Q: The starting design is a 63-residue minibinder against the beta subunit of a bacterial ring-hydroxylating dioxygenase.

Target: MVSDPLLRQISDFIHHEARLCDESRYAEWEALWTEDGHYWVPRSDGLDPEKQVSHINDNRRRIHTRIAQLLTGTRHSQTPPSPMRRVVSGIVVEAIDGNDYVVGSNFILLELAIQSTRDVHVWGGRITHRLRQAGDGWLMAAKKVVLVDGDEPIPNISFLI

Starting binder: MKRYSYKELLEEAEYLYEKYPNGEFAKDLQIIISNLQLLGEDFDDQEYLRQIYNYLEYVKEEQ

The predicted pose of the binder on its target:
Amino acid sequence: MVSDPLLRQISDFIHHEARLCDESRYAEWEALWTEDGHYWVPRSDGLDPEKQVSHINDNRRRIHTRIAQLLTGTRHSQTPPSPMRRVVSGIVVEAIDGNDYVVGSNFILLELAIQSTRDVHVWGGRITHRLRQAGDGWLMAAKKVVLVDGDEPIPNISFLI
Amino acid sequence: MKRYSYKELLEEAEYLYEKYPNGEFAKDLQIIISNLQLLGEDFDDQEYLRQIYNYLEYVKEEQ
Repeated sequence: MVSDPLLRQISDFIHHEARLCDESRYAEWEALWTEDGHYWVPRSDGLDPEKQVSHINDNRRRIHTRIAQLLTGTRHSQTPPSPMRRVVSGIVVEAIDGNDYVVGSNFILLELAIQSTRDVHVWGGRITHRLRQAGDGWLMAAKKVVLVDGDEPIPNISFLI
Repeated sequence: MKRYSYKELLEEAEYLYEKYPNGEFAKDLQIIISNLQLLGEDFDDQEYLRQIYNYLEYVKEEQ
């Protein structure tokens, strides 16, 4: 059973994380991760990551490398970053595992593909966060994003999804 | 200990995609190419590169 104040804390974290993504606040977003962090965007839900290549499958070290590349623009200019706005809804604590809370939610994201077509691209799907209590706050031990069209030809994800 | 080359893996993935652009693995190859390009040639996570190597060997065996 999750108390209302605890659910509020979890919800506040999830909305904060989403805002950092929308605003491409890369350094602040990276600071949310635990040392055992896992950022995962599979092609479809339930697939074994050892048997299918994922769009994103980063341990903490690869998370750092990805953020460093987004910040510098050395190989992939992201300046200016795509304007983005997302709605996150349906926040539900699905499991508790010691100090970790497994939290499901849904999202819809509008992205202006400013570096390519300049069309508005719609992204959407289900997010699973593994949030870890740390003192008076929270850290992100995992973020899994299952896109509605993840197993289709989709654009490269050169932003925080 | 075997050291895996970013450049060799990227070239191999690009070669396989060019050879089989409509094959069963074309989407996975595009993902590999895109991720390697994003992470850049200074990327030296040998565990990740080894996983890419093993997957590309699997793709070659299935063709």

How does it sit?

A: Its second helix supplies much of the interface. Binder D28, I31 and I32 gather around target V53, with D28 also forming a salt bridge to target R43. Further along, binder L38 and L39 meet a target helix at R66, and the binder loop carrying F43, D44 and D45 reaches that helix's R61, R62 and T65. All structures and binding outcomes here come from computation, not measurement.

Q: What do D28K and D44Q do together in the first round?

A: Predicted affinity falls sharply. Binder D28 and D44 originally pair with target R43 and R61, and the mutant has no reliable placement. Losing both acids and putting lysine beside arginine plausibly spoils the charge match, though neither mutation can be blamed alone.

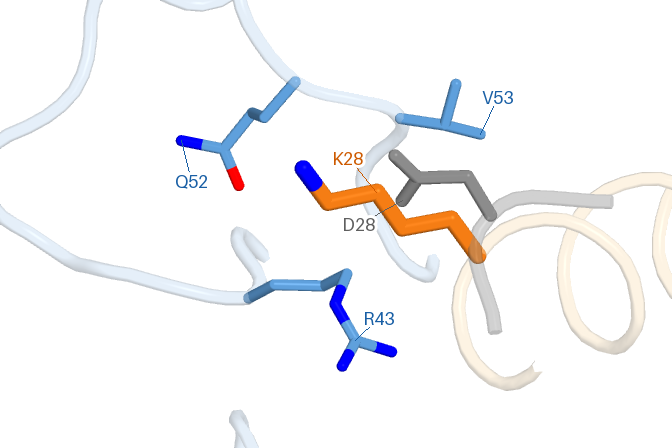
D28K near target R43, Q52 and V53, with the old side chain gray, the new one orange and target residues blue. Here and below, any dashes link polar atoms that lie close in one sampled model; the discussion ignores those that don't recur across predictions.

Q: Back on the starting design, what about I31E?

A: Computed binding goes down. The isoleucine nestles against target R43, V53 and H55, whereas with glutamate the binder's position becomes uncertain. Burying a charge there is probably costly.

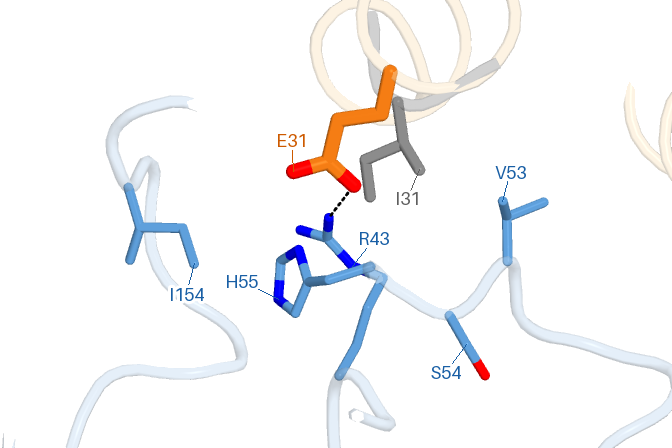
I31E beside target R43, V53 and H55.

Q: And F43W, in the loop?

A: Predicted affinity is about the same. Tryptophan keeps the packing against target R62 and T65 and adds a hydrogen bond to T65, without evident benefit. Phenylalanine stays.

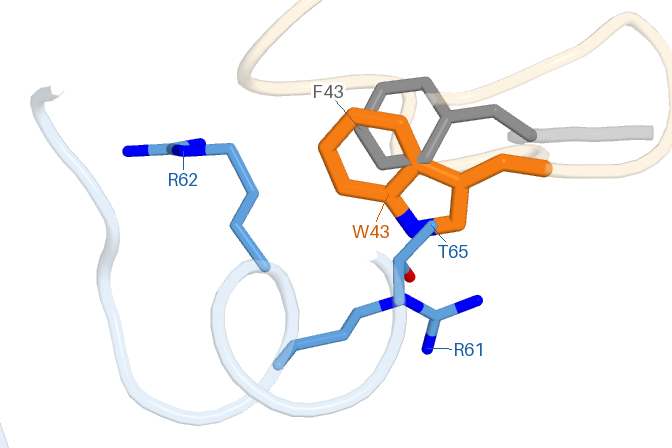
F43W with target R61, R62 and T65.

Q: How does L38I fare?

A: Computed binding holds steady. The side chain trades target R66 for H76, while binder Q37 gains a hydrogen bond to H76 and binder Y55 meets target K51. The mutation is not kept.

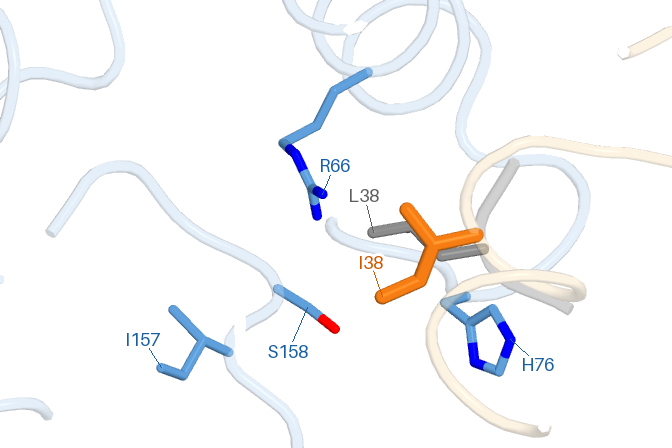
L38I near target R66 and H76.

Q: What happens with L39F?

A: The binder is predicted to bind more tightly, and this becomes the working design. Both residues lie against target T65 and R66 and hydrogen-bond through their backbone to target Q69. With the partners unchanged, the larger ring may simply fill the space better.

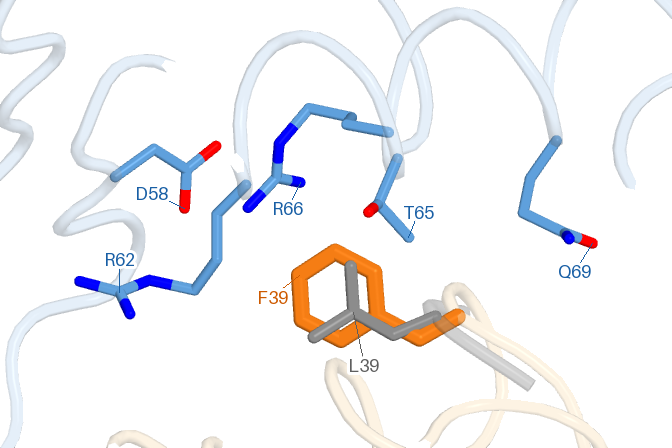
L39F alongside target T65, R66 and Q69.

Q: What does F43R do on that background?

A: Predicted affinity is much lower. Arginine still touches target T65, but binder F39 loses its backbone bond to target Q69 and picks up target R62. A positive charge probably sits poorly beside this arginine-rich helix.

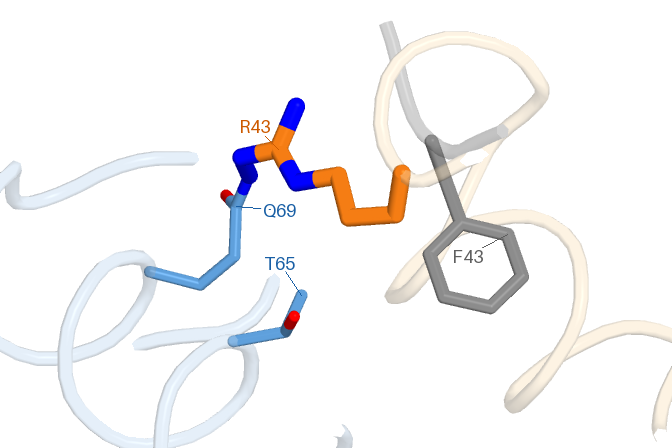
F43R with target T65 and Q69.

Q: How about L38Q?

A: Predicted affinity rises, and Q38 joins the working design. Where leucine only rests against target R66, glutamine hydrogen-bonds to it and to the backbone of target I157. Binder N35 also gains a bond to R66. This polar network seems to outweigh the contacts lost between binder F39 and target Q69 and between binder F43 and target T65.

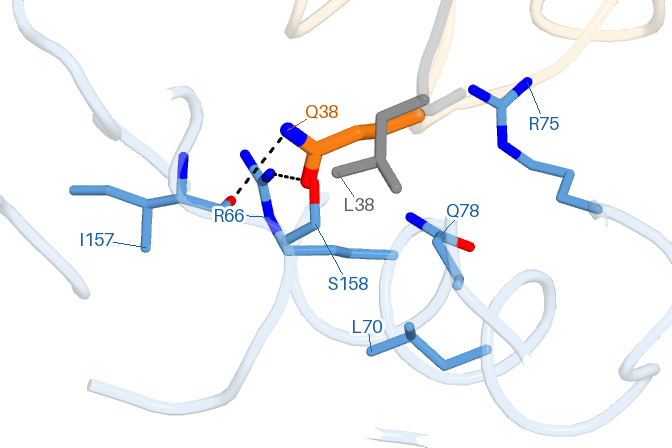
L38Q among target R66, I157 and S158.

Q: What comes of Q51K, in the third helix?

A: It is predicted to bind more weakly. Glutamine has no lasting target contact, while lysine forms a salt bridge with target E50. Binder S34 also loses its packing against target N156, which may offset the new pairing.

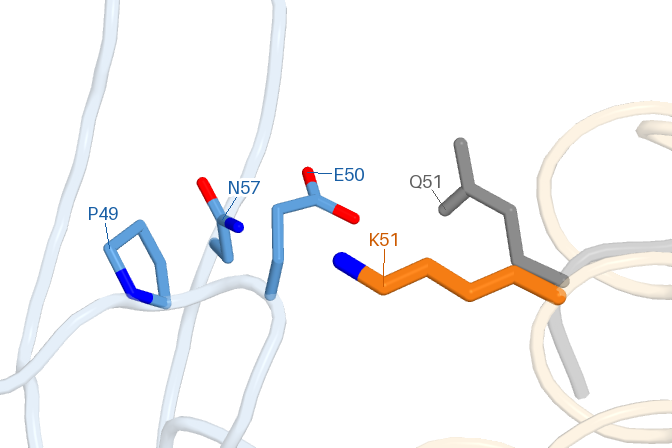
Q51K near target P49, E50 and N57.

Q: And K27G together with E62Q?

A: Computed binding goes up, so both are carried forward. Binder K27 leans on target R43 and P153, whereas glycine only grazes R43. Binder position 62 has no stable partner either way. Removing a positive charge near R43 could relieve repulsion, but the round does not separate the two mutations.

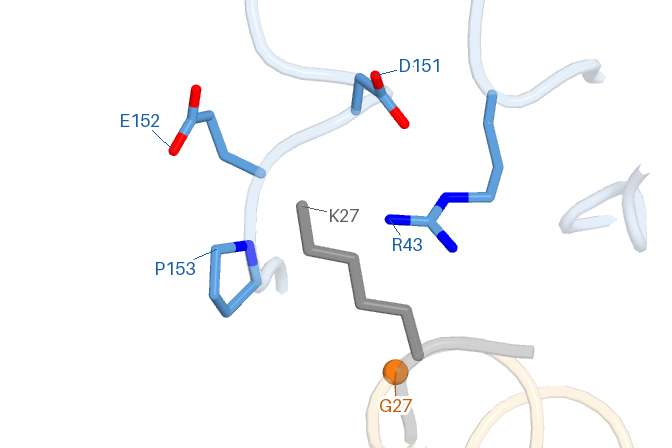
K27G beside target R43 and P153.

Q: What does Q51K do in this working design?

A: Predicted affinity hardly moves. Lysine again bridges to target E50 where glutamine has no partner, and again the bridge brings no gain. Q51 stays.

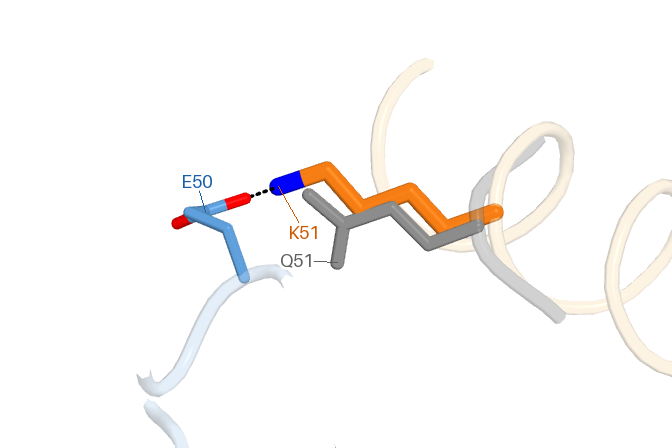
Q51K with target E50.

Q: What about Y15E, in the first helix?

A: Computed binding is essentially unchanged. Neither residue makes sustained contact with the target, and the tyrosine is retained.

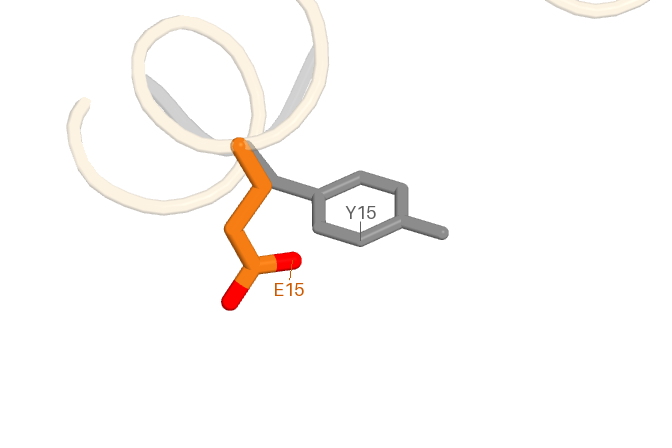
Y15E, with no target residue close enough to draw.

Q: How do E12S and Q30K fare together?

A: Predicted affinity stays level, and neither is adopted. Binder position 12 remains off the interface. At position 30, lysine packs against target N156, which glutamine only brushes, but the pair shows no net benefit.

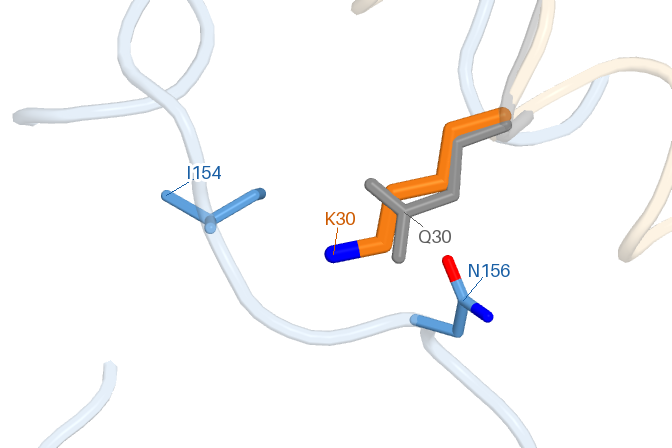
Q30K near target I154 and N156.

Q: What follows from D28W?

A: Predicted affinity falls. Tryptophan gives up the salt bridge and spreads over target R43, V53, H55 and D151 through P153. Meanwhile binder I31 loses target R43 and V53, and binder Q38 loses its hydrogen bond to target R66, though both find other contacts. The bulky ring appears to unsettle the existing fit.

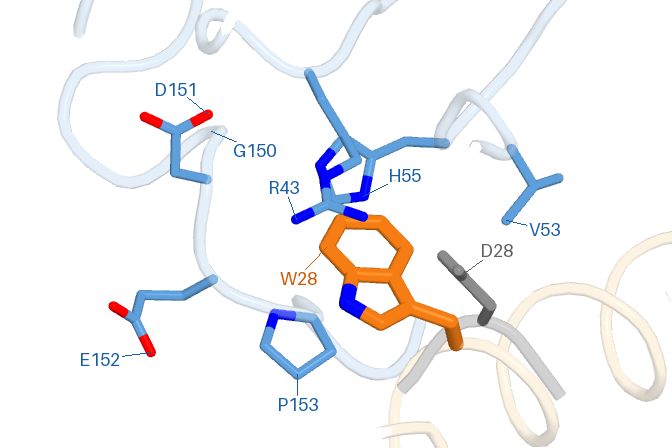
D28W among target R43, V53, H55 and D151 through P153.

Q: And F25Y?

A: There is no real change in computed binding. Although it belongs to the second helix, this position does not steadily engage the target with either ring. F25 remains.

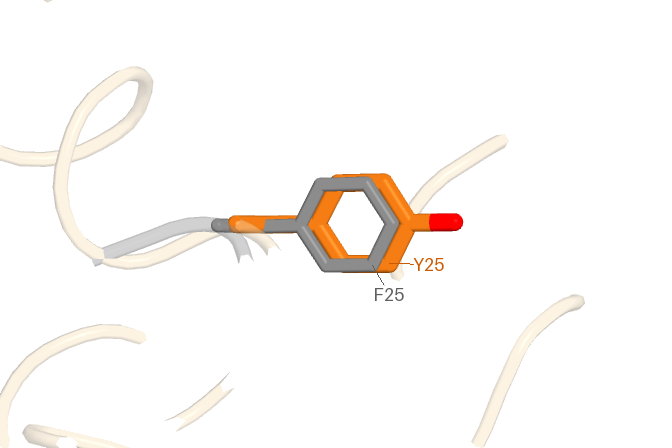
F25Y, with no target residue within drawing range.

Q: What about Q37T combined with F39L?

A: Computed binding goes down steeply. Threonine loses the glutamine's contact with target H76, and leucine keeps target T65 and R66 but no longer reaches R62. The earlier L39F result suggests that losing the ring matters, though its share of this drop is unknown.

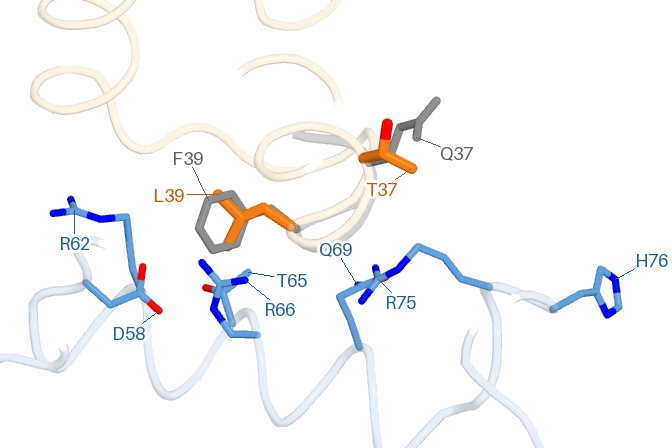
F39L and Q37T with target R62, T65, R66 and H76.

Q: How does Y55H turn out?

A: Predicted affinity is lower. Histidine keeps the tyrosine's contact with target V53, bonds to its backbone and touches target Q52, while binder R50 pairs with target E50. However, binder D28 slips off V53, and binder N35 loses its bond to target R66. Those losses may outweigh the additions.

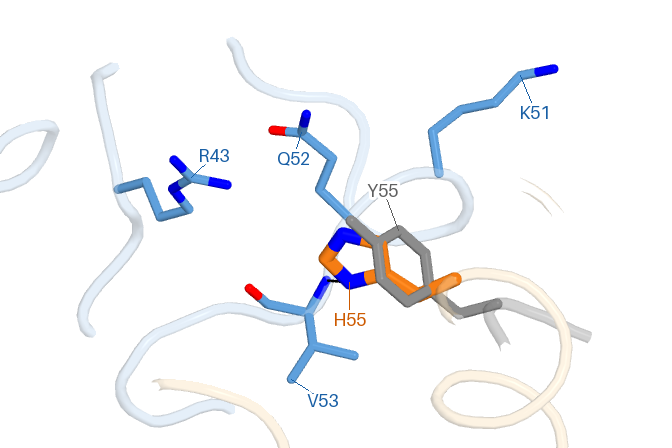
Y55H beside target Q52 and V53.

Q: What does D28Y do?

A: It is predicted to bind about as tightly, so D28 stays. Tyrosine lies against target R43 and V53 without the salt bridge. Its packing may compensate, which suggests that an acid is not essential here.

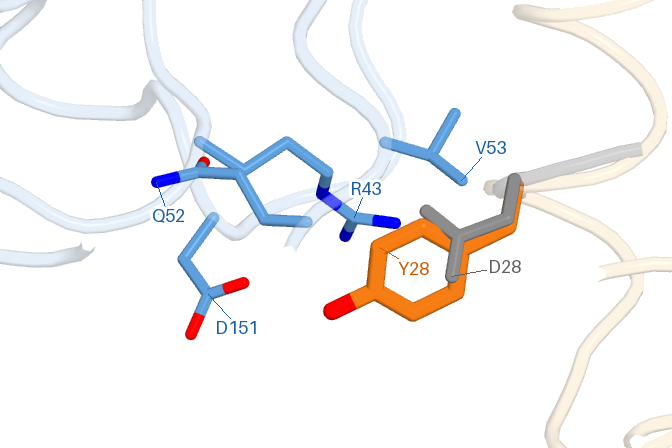
D28Y near target R43 and V53.

Q: And Q51K paired with L56F?

A: This version is predicted to bind more weakly and is set aside. Neither position holds a target contact before or after, and the backbone of binder Q37 gains a hydrogen bond to target R75. The contacts do not explain the decline.

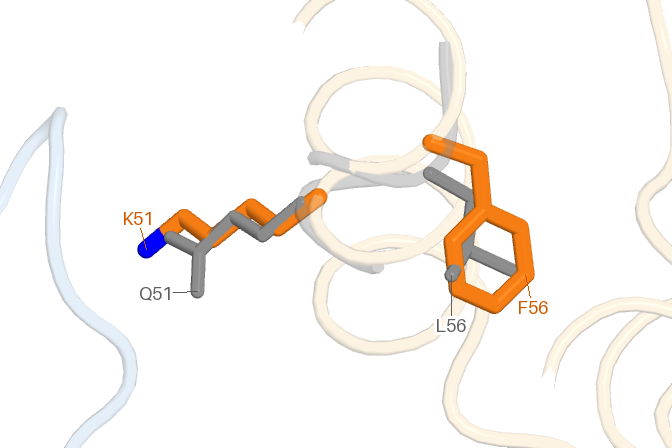
Q51K and L56F, with no target residue near enough to show.

Q: Which design comes out best overall?

A: The working design carrying K27G, L38Q, L39F and E62Q. Its predicted affinity is far higher than the starting design's, and its interface is modelled with confidence.

Final binder: MKRYSYKELLEEAEYLYEKYPNGEFAGDLQIIISNLQQFGEDFDDQEYLRQIYNYLEYVKEQQ

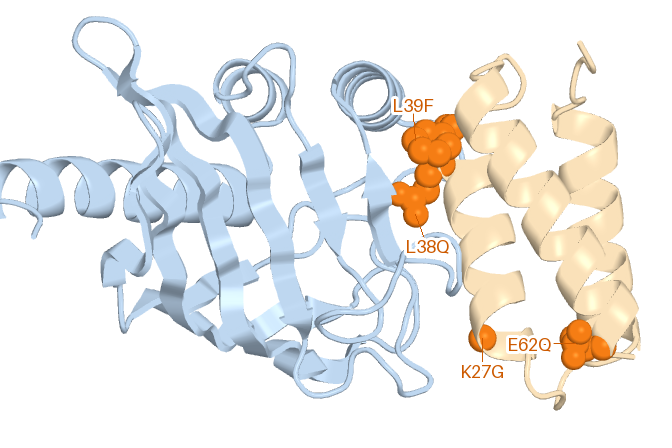
The whole final complex, with the target pale blue, the binder pale orange and side chains that differ from the start as orange spheres.

Q: So what does this target want from a binder?

A: The predictions favor a helix joining two patches. Around target V53, they favor nonpolar packing from binder I31 and I32, supported by Y55, with aspartate or tyrosine at binder position 28 facing target R43. Glycine at 27 is favored only as tested, together with Q62.

At the target's arginine-rich helix, they favor phenylalanine at binder position 39, an aromatic ring at 43, and glutamine at 38, which joins binder N35 in hydrogen-bonding to target R66. The best model also has binder D45 and Y48 against target R62, binder Q37 against target H76, and binder S34 bonded to target N156, though none of these is tested alone.

The predictions argue against glutamate at binder position 31, arginine at 43, tryptophan at 28 and histidine at 55, and they suggest caution with positive charge near the target's arginines. Extra contacts, such as a salt bridge from binder position 51, do not by themselves raise predicted affinity.